# Nanobody changes at the interface with a QdtA cupin domain protein

The target is a sugar 3,4-ketoisomerase QdtA cupin domain-containing protein from Actinomycetes.

Target sequence: MAERTFPVHRDDRGELLVVEGDELEFPIRRVFTVVGRAGGAPRGGHRATCTELIVLVCGSATVTLGRAGTPDAVRVLEKPGDSVTIASGDHVDYQLDGAHSVVAVLCDEPYRSPS

Starting nanobody, numbered sequentially along the chain: QVQLQESGGGLVQAGGSLRLSCAASGSSVSSYTIGWYRQAPGKEREFVAGIFVTGTTYYADSVKGRFTISRDNAKNTVYLQMNSLKPEDTAVYYCAVKDDSIEFGYIDDEDAYIYWGQGTQVTVSS

Predicted complex (target, then binder):
Amino acid sequence: MAERTFPVHRDDRGELLVVEGDELEFPIRRVFTVVGRAGGAPRGGHRATCTELIVLVCGSATVTLGRAGTPDAVRVLEKPGDSVTIASGDHVDYQLDGAHSVVAVLCDEPYRSPS
Amino acid sequence: QVQLQESGGGLVQAGGSLRLSCAASGSSVSSYTIGWYRQAPGKEREFVAGIFVTGTTYYADSVKGRFTISRDNAKNTVYLQMNSLKPEDTAVYYCAVKDDSIEFGYIDDEDAYIYWGQGTQVTVSS
């Protein structure tokens, strides 16, 4: 299950998904989006180096996170606005269900290139 | 850095089973995504199975339901259990470590794998 669902406003012009930065427990320093692919192969597998808030824009996604000494957790994002927060130090992967699925990722640090 | 050594290959009859091992040294397998690839003569190398640090697994359609990837952190080893083997499974099998610094790479993206074993031959006779 998602941890939090951000508001989505719908009318005949479309959908508006809203994340207000002042309502977050961290400053937004980076935003990027991830679009899925046919077949649904999982991606990521990285250790988060900052806070990452993952918000479902459309479609569906499954986020798996792991920590030393704790059973892995699975978060299913099923509707627009569903979200999960990844803490610095967590290992995370996610699987987007098809090419119609999109997540937005909001981070509290800018991208740091691997040396 | 990590070094990988595959073992467990050999000749087996169709319908049989083999377990491949990928023993790591120089670093812990618990810190990396590990993938298995295979290459048959005259063909491109192809993804077989992978396991993320979180334990999430993924399989190529051609092996799904027959092969199982697992990790034993105490032995610093990743396994590929291969059941119901077919002649088309004949190939050199490689294990590889995915580059953890590449954000958002797919588990089956060969270009994301940076350390490769030397391979172990699996031959399935009819």

All structures and binding effects described here are inferred by computation, and none has been measured.

## CDR2 and the middle of CDR3

Round 1 changes the binder's threonine 56 to arginine and serine 101 to alanine, and is predicted to bind worse than the starting design. In CDR2, Thr56 rests against the target's Pro42 and hydrogen bonds to Asp93. Arginine forms a salt bridge with Asp93 and reaches the target's Thr64 and Gln95, while position 101 in CDR3 stays peripheral. These added contacts do not explain the loss. The starting design remains the template, the best design so far.

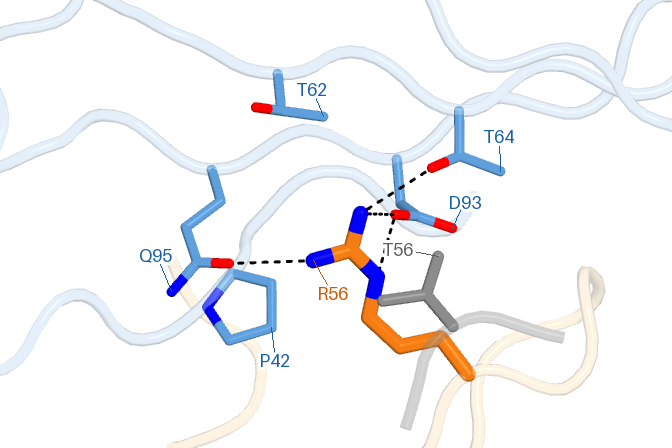
Threonine 56 to arginine near the target's Pro42, Thr64, Asp93 and Gln95, with the old side chain gray, the new one orange and target residues blue. These views use one predicted model apiece and draw its polar contacts as dashes; a bond that most other predictions lack is treated as absent in the text.

Round 2 changes threonine 56 to valine, tyrosine 58 to valine, phenylalanine 104 to leucine and isoleucine 107 to valine. The design falls far behind in the prediction and has no reliable placement on the target. In the template, binder Tyr58 and Ile107 lie against the target's Pro42, and Phe104 meets its Phe32, His46 and Tyr94. Shrinking all three while removing the Thr56 hydroxyl probably costs too much contact, though no single change can be blamed.

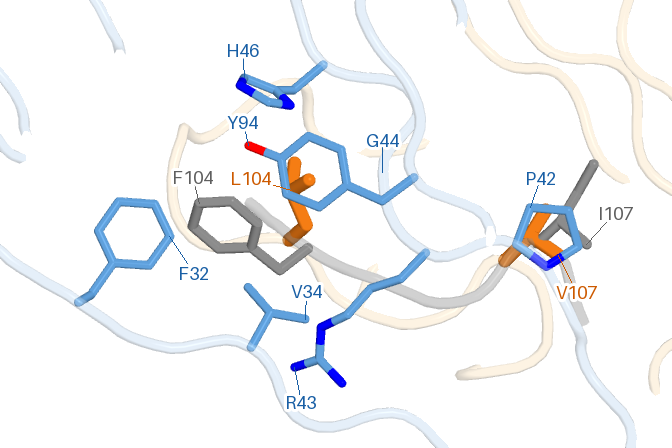
Phenylalanine 104 to leucine and isoleucine 107 to valine, with the target's Phe32, Pro42, His46 and Tyr94.

Round 3, serine 101 to aspartate with phenylalanine 104 to tyrosine, is predicted to be harmless but no help. Binder Asp101 settles closer to the target's Pro114, and Tyr104 keeps the aromatic neighbors of phenylalanine and its backbone hydrogen bond to target Arg43. The site appears to have room for a hydroxyl. Neither change is kept.

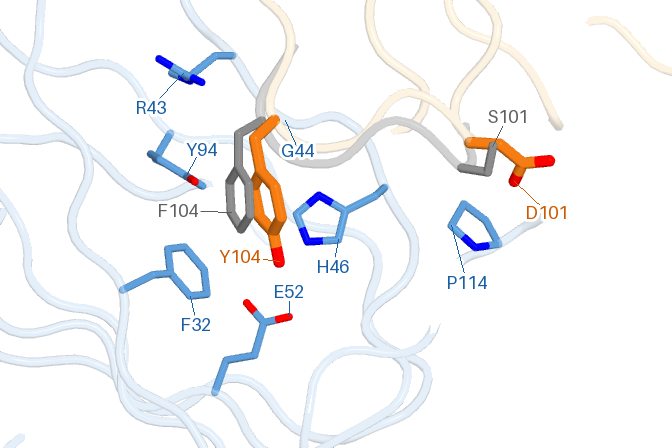
Phenylalanine 104 to tyrosine and serine 101 to aspartate, with the target's Phe32, His46, Tyr94 and Pro114.

Round 4 pairs valine 29 to isoleucine with phenylalanine 104 to tyrosine and scores about level with the template, which stays. Binder position 29, in CDR1, makes no lasting contact with either side chain. Tyr104 now adds a hydrogen bond to the target's Glu52, perhaps only repaying the cost of taking its hydroxyl out of water.

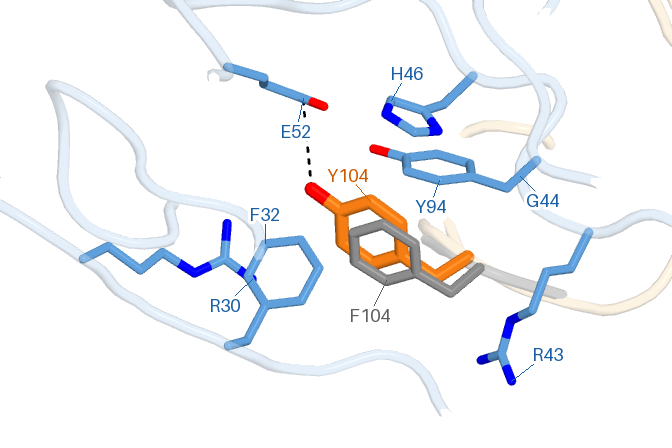
Phenylalanine 104 to tyrosine among the target's Phe32, His46, Glu52 and Tyr94.

## The loops facing target residues 37 to 46 and 91 to 93

Round 5 changes valine 53 and glycine 55 to tyrosine, and isoleucine 107 and aspartate 108 to tryptophan. Predicted binding is far worse, and the model cannot settle on a complex. In the template, binder Val53 sits against the target's His91, Gly55 grazes Asp72, and Asp108 pairs with Arg37. Four large rings may crowd the interface, and tryptophan cannot supply that salt bridge. The set is dropped.

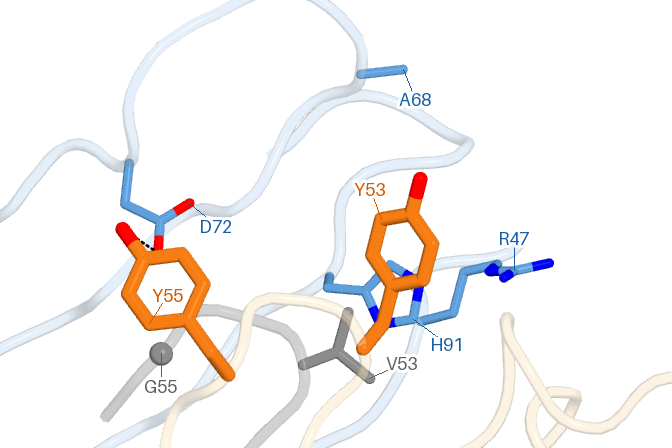
Valine 53 and glycine 55 to tyrosine, near the target's Arg47, Asp72 and His91.

Round 6 changes valine 53 to isoleucine, threonine 56 to tryptophan, serine 101 to glycine and glycine 105 to lysine. It scores far below the template, with no dependable binding geometry, and is discarded. Binder Gly105 normally hydrogen bonds to the target's Gly44, backbone to backbone. Lysine would bring bulk and positive charge near target Arg43, and tryptophan would remove the hydroxyl that binds Asp93. Either could contribute.

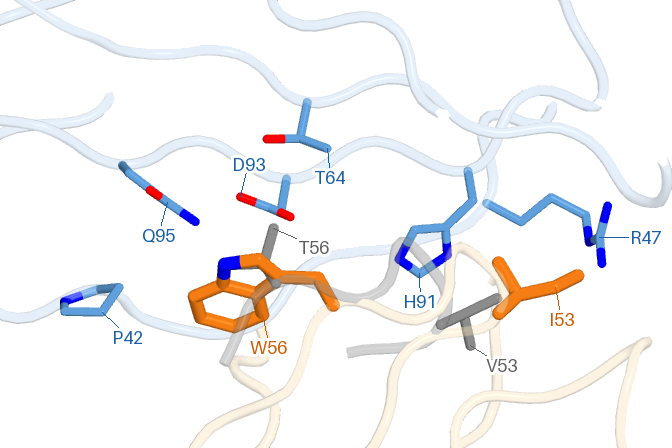
Threonine 56 to tryptophan and valine 53 to isoleucine, with the target's Pro42, Thr64, His91 and Asp93.

Round 7 changes serine 101 to alanine, isoleucine 102 to aspartate, phenylalanine 104 to tyrosine and tyrosine 106 to glutamate. This design comes out ahead in the prediction and becomes the template. Binder Tyr106 lay along the target's Arg37, Ala41 and Arg43. Glutamate keeps those contacts and forms salt bridges with both arginines, a natural match for this positive patch.

Nearby, binder Tyr104 shifts to the target's Val34, Ala101 meets Pro114, and Asp102 brushes Gly44 and His46, while Thr56 and Ile107 lose some packing. Charge pairing is a plausible source of the gain, but the four changes share the credit.

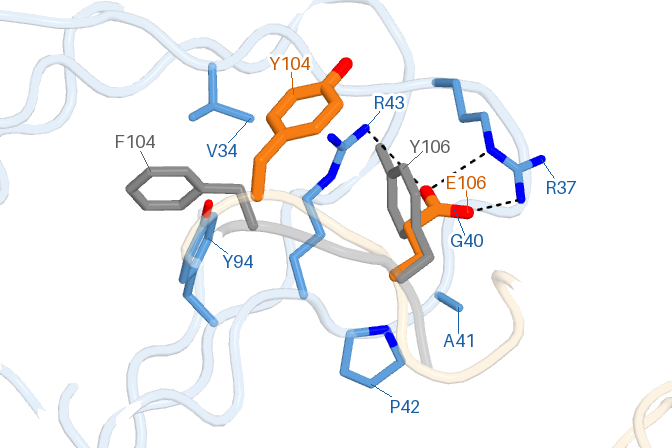
Tyrosine 106 to glutamate and phenylalanine 104 to tyrosine, with the target's Val34, Arg37, Ala41 and Arg43.

Round 8, phenylalanine 52 to leucine with aspartate 99 to leucine, is predicted to be very harmful and yields no trustworthy complex. Binder Phe52 covers the target's Pro42 through Gly45 and also touches Asp93. A flat ring probably fits this glycine-rich stretch better than a branched chain does. Asp99 has no stable target contact but could support the shape of CDR3, so the cause is uncertain. The template stays.

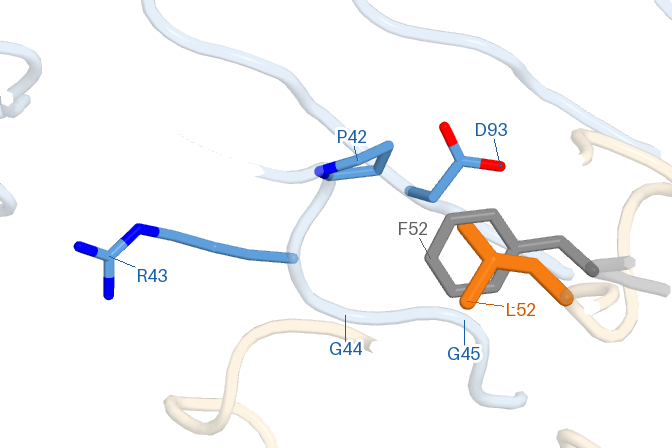
Phenylalanine 52 to leucine beside the target's Pro42, Arg43, Gly44, Gly45 and Asp93.

## Charged and polar contacts of the binding loops

In round 9, glutamate 103 to methionine with isoleucine 107 to threonine is predicted to bind worse and is not kept. Binder Glu103 forms a salt bridge with the target's Arg30, although it also sits near the like-charged Glu52. Methionine gives up both interactions and lies against target Phe32 and His46. Binder Thr107 keeps the backbone bond to target Pro42 and adds another hydrogen bond, while Tyr104 loses touch with target Val34. The salt bridge may be worth more than the relief from repulsion.

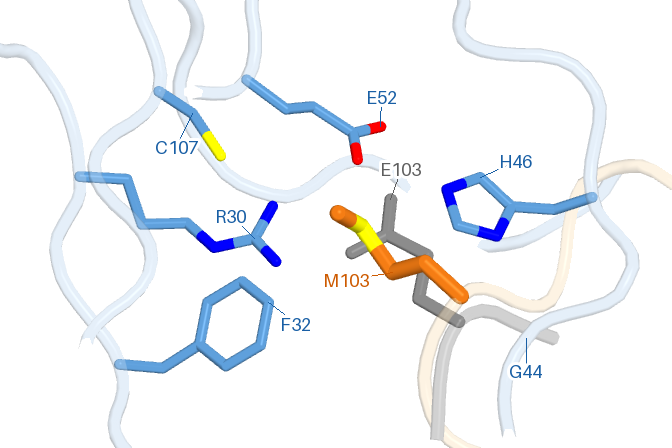
Glutamate 103 to methionine among the target's Arg30, Phe32, His46 and Glu52.

Round 10 changes glycine 55 to alanine and threonine 56 to arginine. The pair is predicted to be helpful, and both enter the template. Binder Ala55, like glycine, only skims the target's Asp72. Arg56 turns a hydrogen bond with target Asp93 into a salt bridge, restores contact with Pro42, and hydrogen bonds to Thr64, Gln95 and the Thr62 backbone. Arginine made similar contacts in round 1, where the design fell behind, so its value may depend on the remodeled CDR3, or Ala55 may supply the gain.

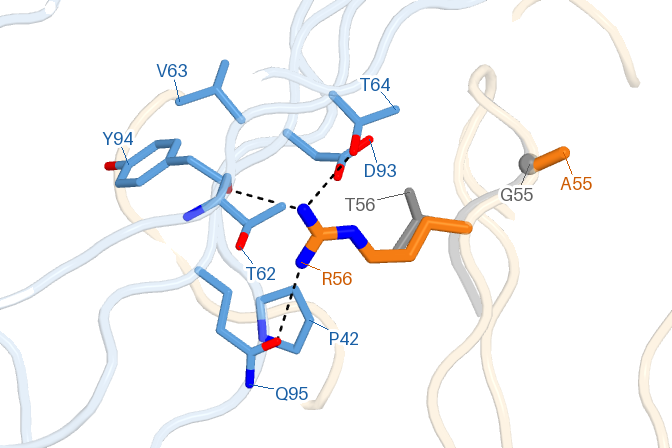
Threonine 56 to arginine and glycine 55 to alanine, with the target's Pro42, Thr62, Thr64, Asp93 and Gln95.

With threonine 33 to aspartate and lysine 98 to glutamine, round 11 ends far behind in the prediction, without a convincing docked structure. Binder Lys98 donates a hydrogen bond to the backbone of the target's Gly44, and Thr33 in CDR1 lies lightly against Gly45. Removing a positive charge and adding a negative one probably suits these backbone carbonyls poorly. Both changes are set aside.

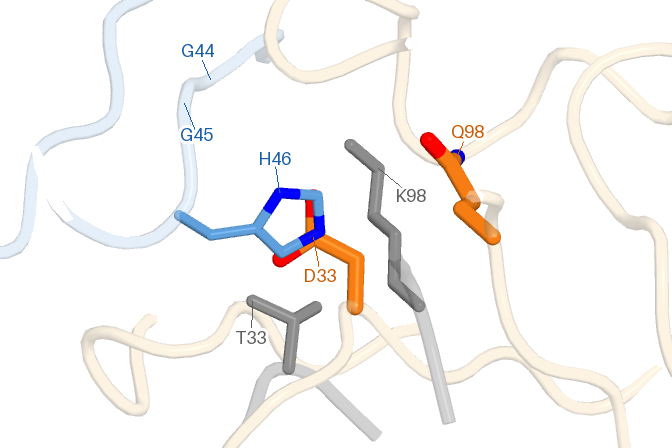
Threonine 33 to aspartate and lysine 98 to glutamine, near the target's Gly44, Gly45 and His46.

Round 12 changes phenylalanine 52 and alanine 55 to asparagine, tyrosine 58 to leucine and aspartate 108 to tyrosine. It is predicted to bind far worse, with its position on the target unresolved, so the template stands. Binder Ala55 and Asp108 make only marginal contact in this template, whereas Phe52 and Tyr58 both lie on the target's Pro42. Losing both rings is the likelier cause, since aromatic faces stack well against proline.

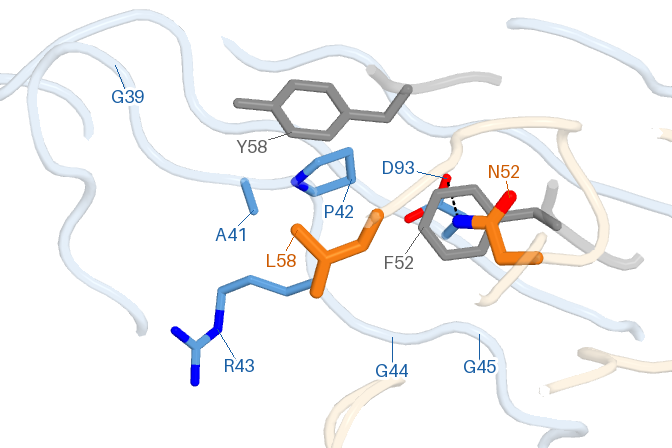
Phenylalanine 52 to asparagine and tyrosine 58 to leucine, with the target's Ala41, Pro42, Arg43 and Asp93.

## The target's arginine patch and Pro42

Round 13 returns aspartate 102 to isoleucine and glutamate 106 to tyrosine. The reversal scores far below the template and is rejected. Binder Tyr106 still hydrogen bonds to the target's Arg43 but cannot form salt bridges, and Ile102 makes no lasting contact. Binder Asp108 regains target Arg37, yet Asp100 and Glu103 lose their backbone bonds to target Arg47 and Tyr94, and Tyr104 leaves Val34. The two acidic residues therefore matter as a pair, probably through both charge and the seating of CDR3.

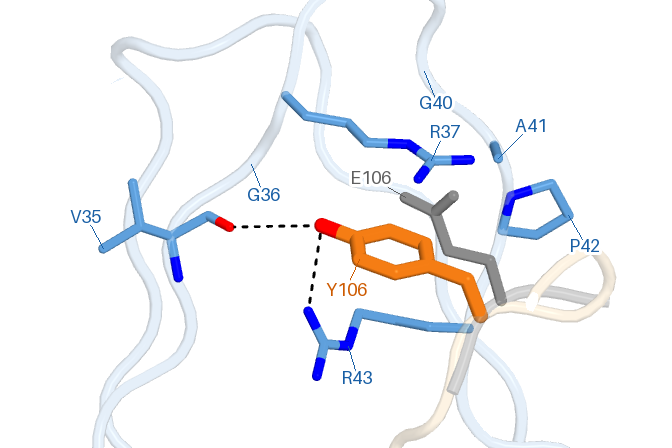
Glutamate 106 to tyrosine beside the target's Val35, Arg37, Ala41 and Arg43.

Round 14, arginine 56 to threonine with tyrosine 58 to lysine, is predicted to be roughly neutral and leaves the template in place. Binder Thr56 keeps contact with the target's Pro42 and a hydrogen bond to Asp93. Lys58 touches target Ala41 but no longer Pro42. New backbone contacts from binder Thr33 and Glu106 may compensate. Evidently neither Arg56 nor the ring at 58 is indispensable here.

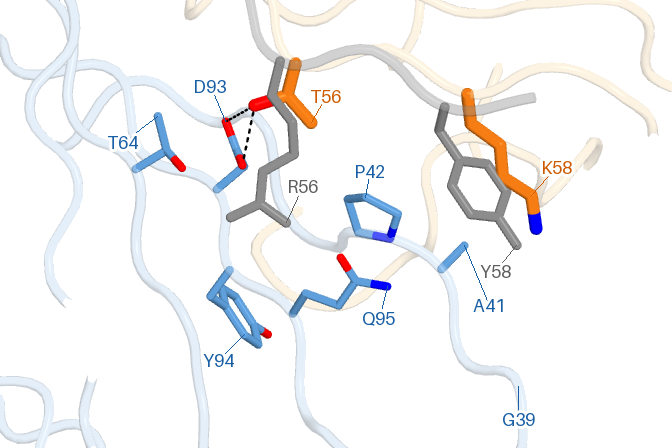
Arginine 56 to threonine and tyrosine 58 to lysine, with the target's Ala41, Pro42, Thr64 and Asp93.

Round 15 changes threonine 57 to isoleucine and glycine 105 to serine. The design is predicted to bind better and becomes the template. Binder position 57 has no persistent target contact before or after, and Ser105 preserves the backbone bond to the target's Gly44. Neighboring Glu106 gains contact with target Gly40 and a hydrogen bond to the Ala41 backbone. Either change might steady its loop, but their own contacts do not account for the improvement.

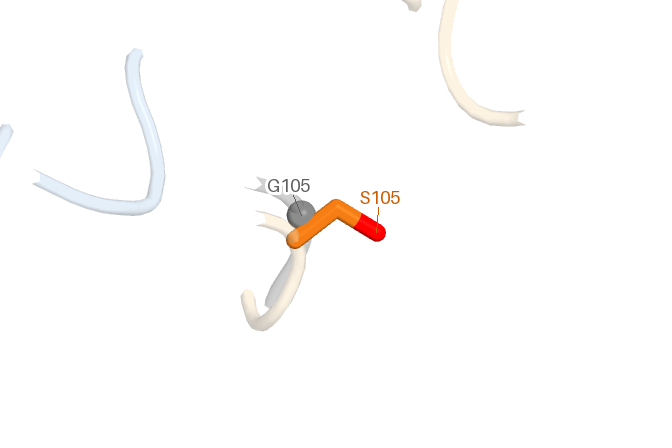
Glycine 105 to serine, with no target residue close enough to be drawn.

## What the target asks of a binder

The round 15 design is the best overall, with a confidently modeled interface and far better predicted binding than the start. It carries Ala55, Arg56, Ile57, Ala101, Asp102, Tyr104, Ser105 and Glu106.

Final sequence: QVQLQESGGGLVQAGGSLRLSCAASGSSVSSYTIGWYRQAPGKEREFVAGIFVTARIYYADSVKGRFTISRDNAKNTVYLQMNSLKPEDTAVYYCAVKDDADEYSEIDDEDAYIYWGQGTQVTVSS

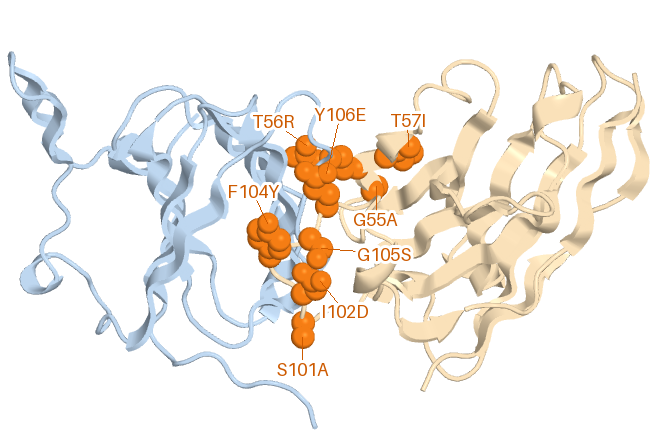
The whole final complex, with the target pale blue, the binder pale orange and side chains that differ from the start as orange spheres.

The predictions favor an acidic CDR3 laid along the target's Pro42 to Gly44. Binder Glu106, best supported in combination with Asp102, pairs with target Arg37 and Arg43, and Glu103 pairs with Arg30. Binder positions 104, 105 and 107 hold this stretch through backbone hydrogen bonds, assisted by the Lys98 side chain. An aromatic ring suits 104, and a small residue suits 105.

In CDR2, the predictions favor phenylalanine at 52 over the target's Pro42, with hydrogen bond donors for target Asp93 at 54 and 56. Threonine serves at 54, either threonine or arginine serves at 56, and 58 accepts tyrosine or lysine.

The changes to avoid, all tested only in combinations, are removing the acids at 102, 103 or 106, replacing Phe52 or Lys98, shrinking several hydrophobic contacts at once, and crowding positions 53, 55, 56, 105, 107 and 108 with bulky rings or, at 105, a long positive side chain.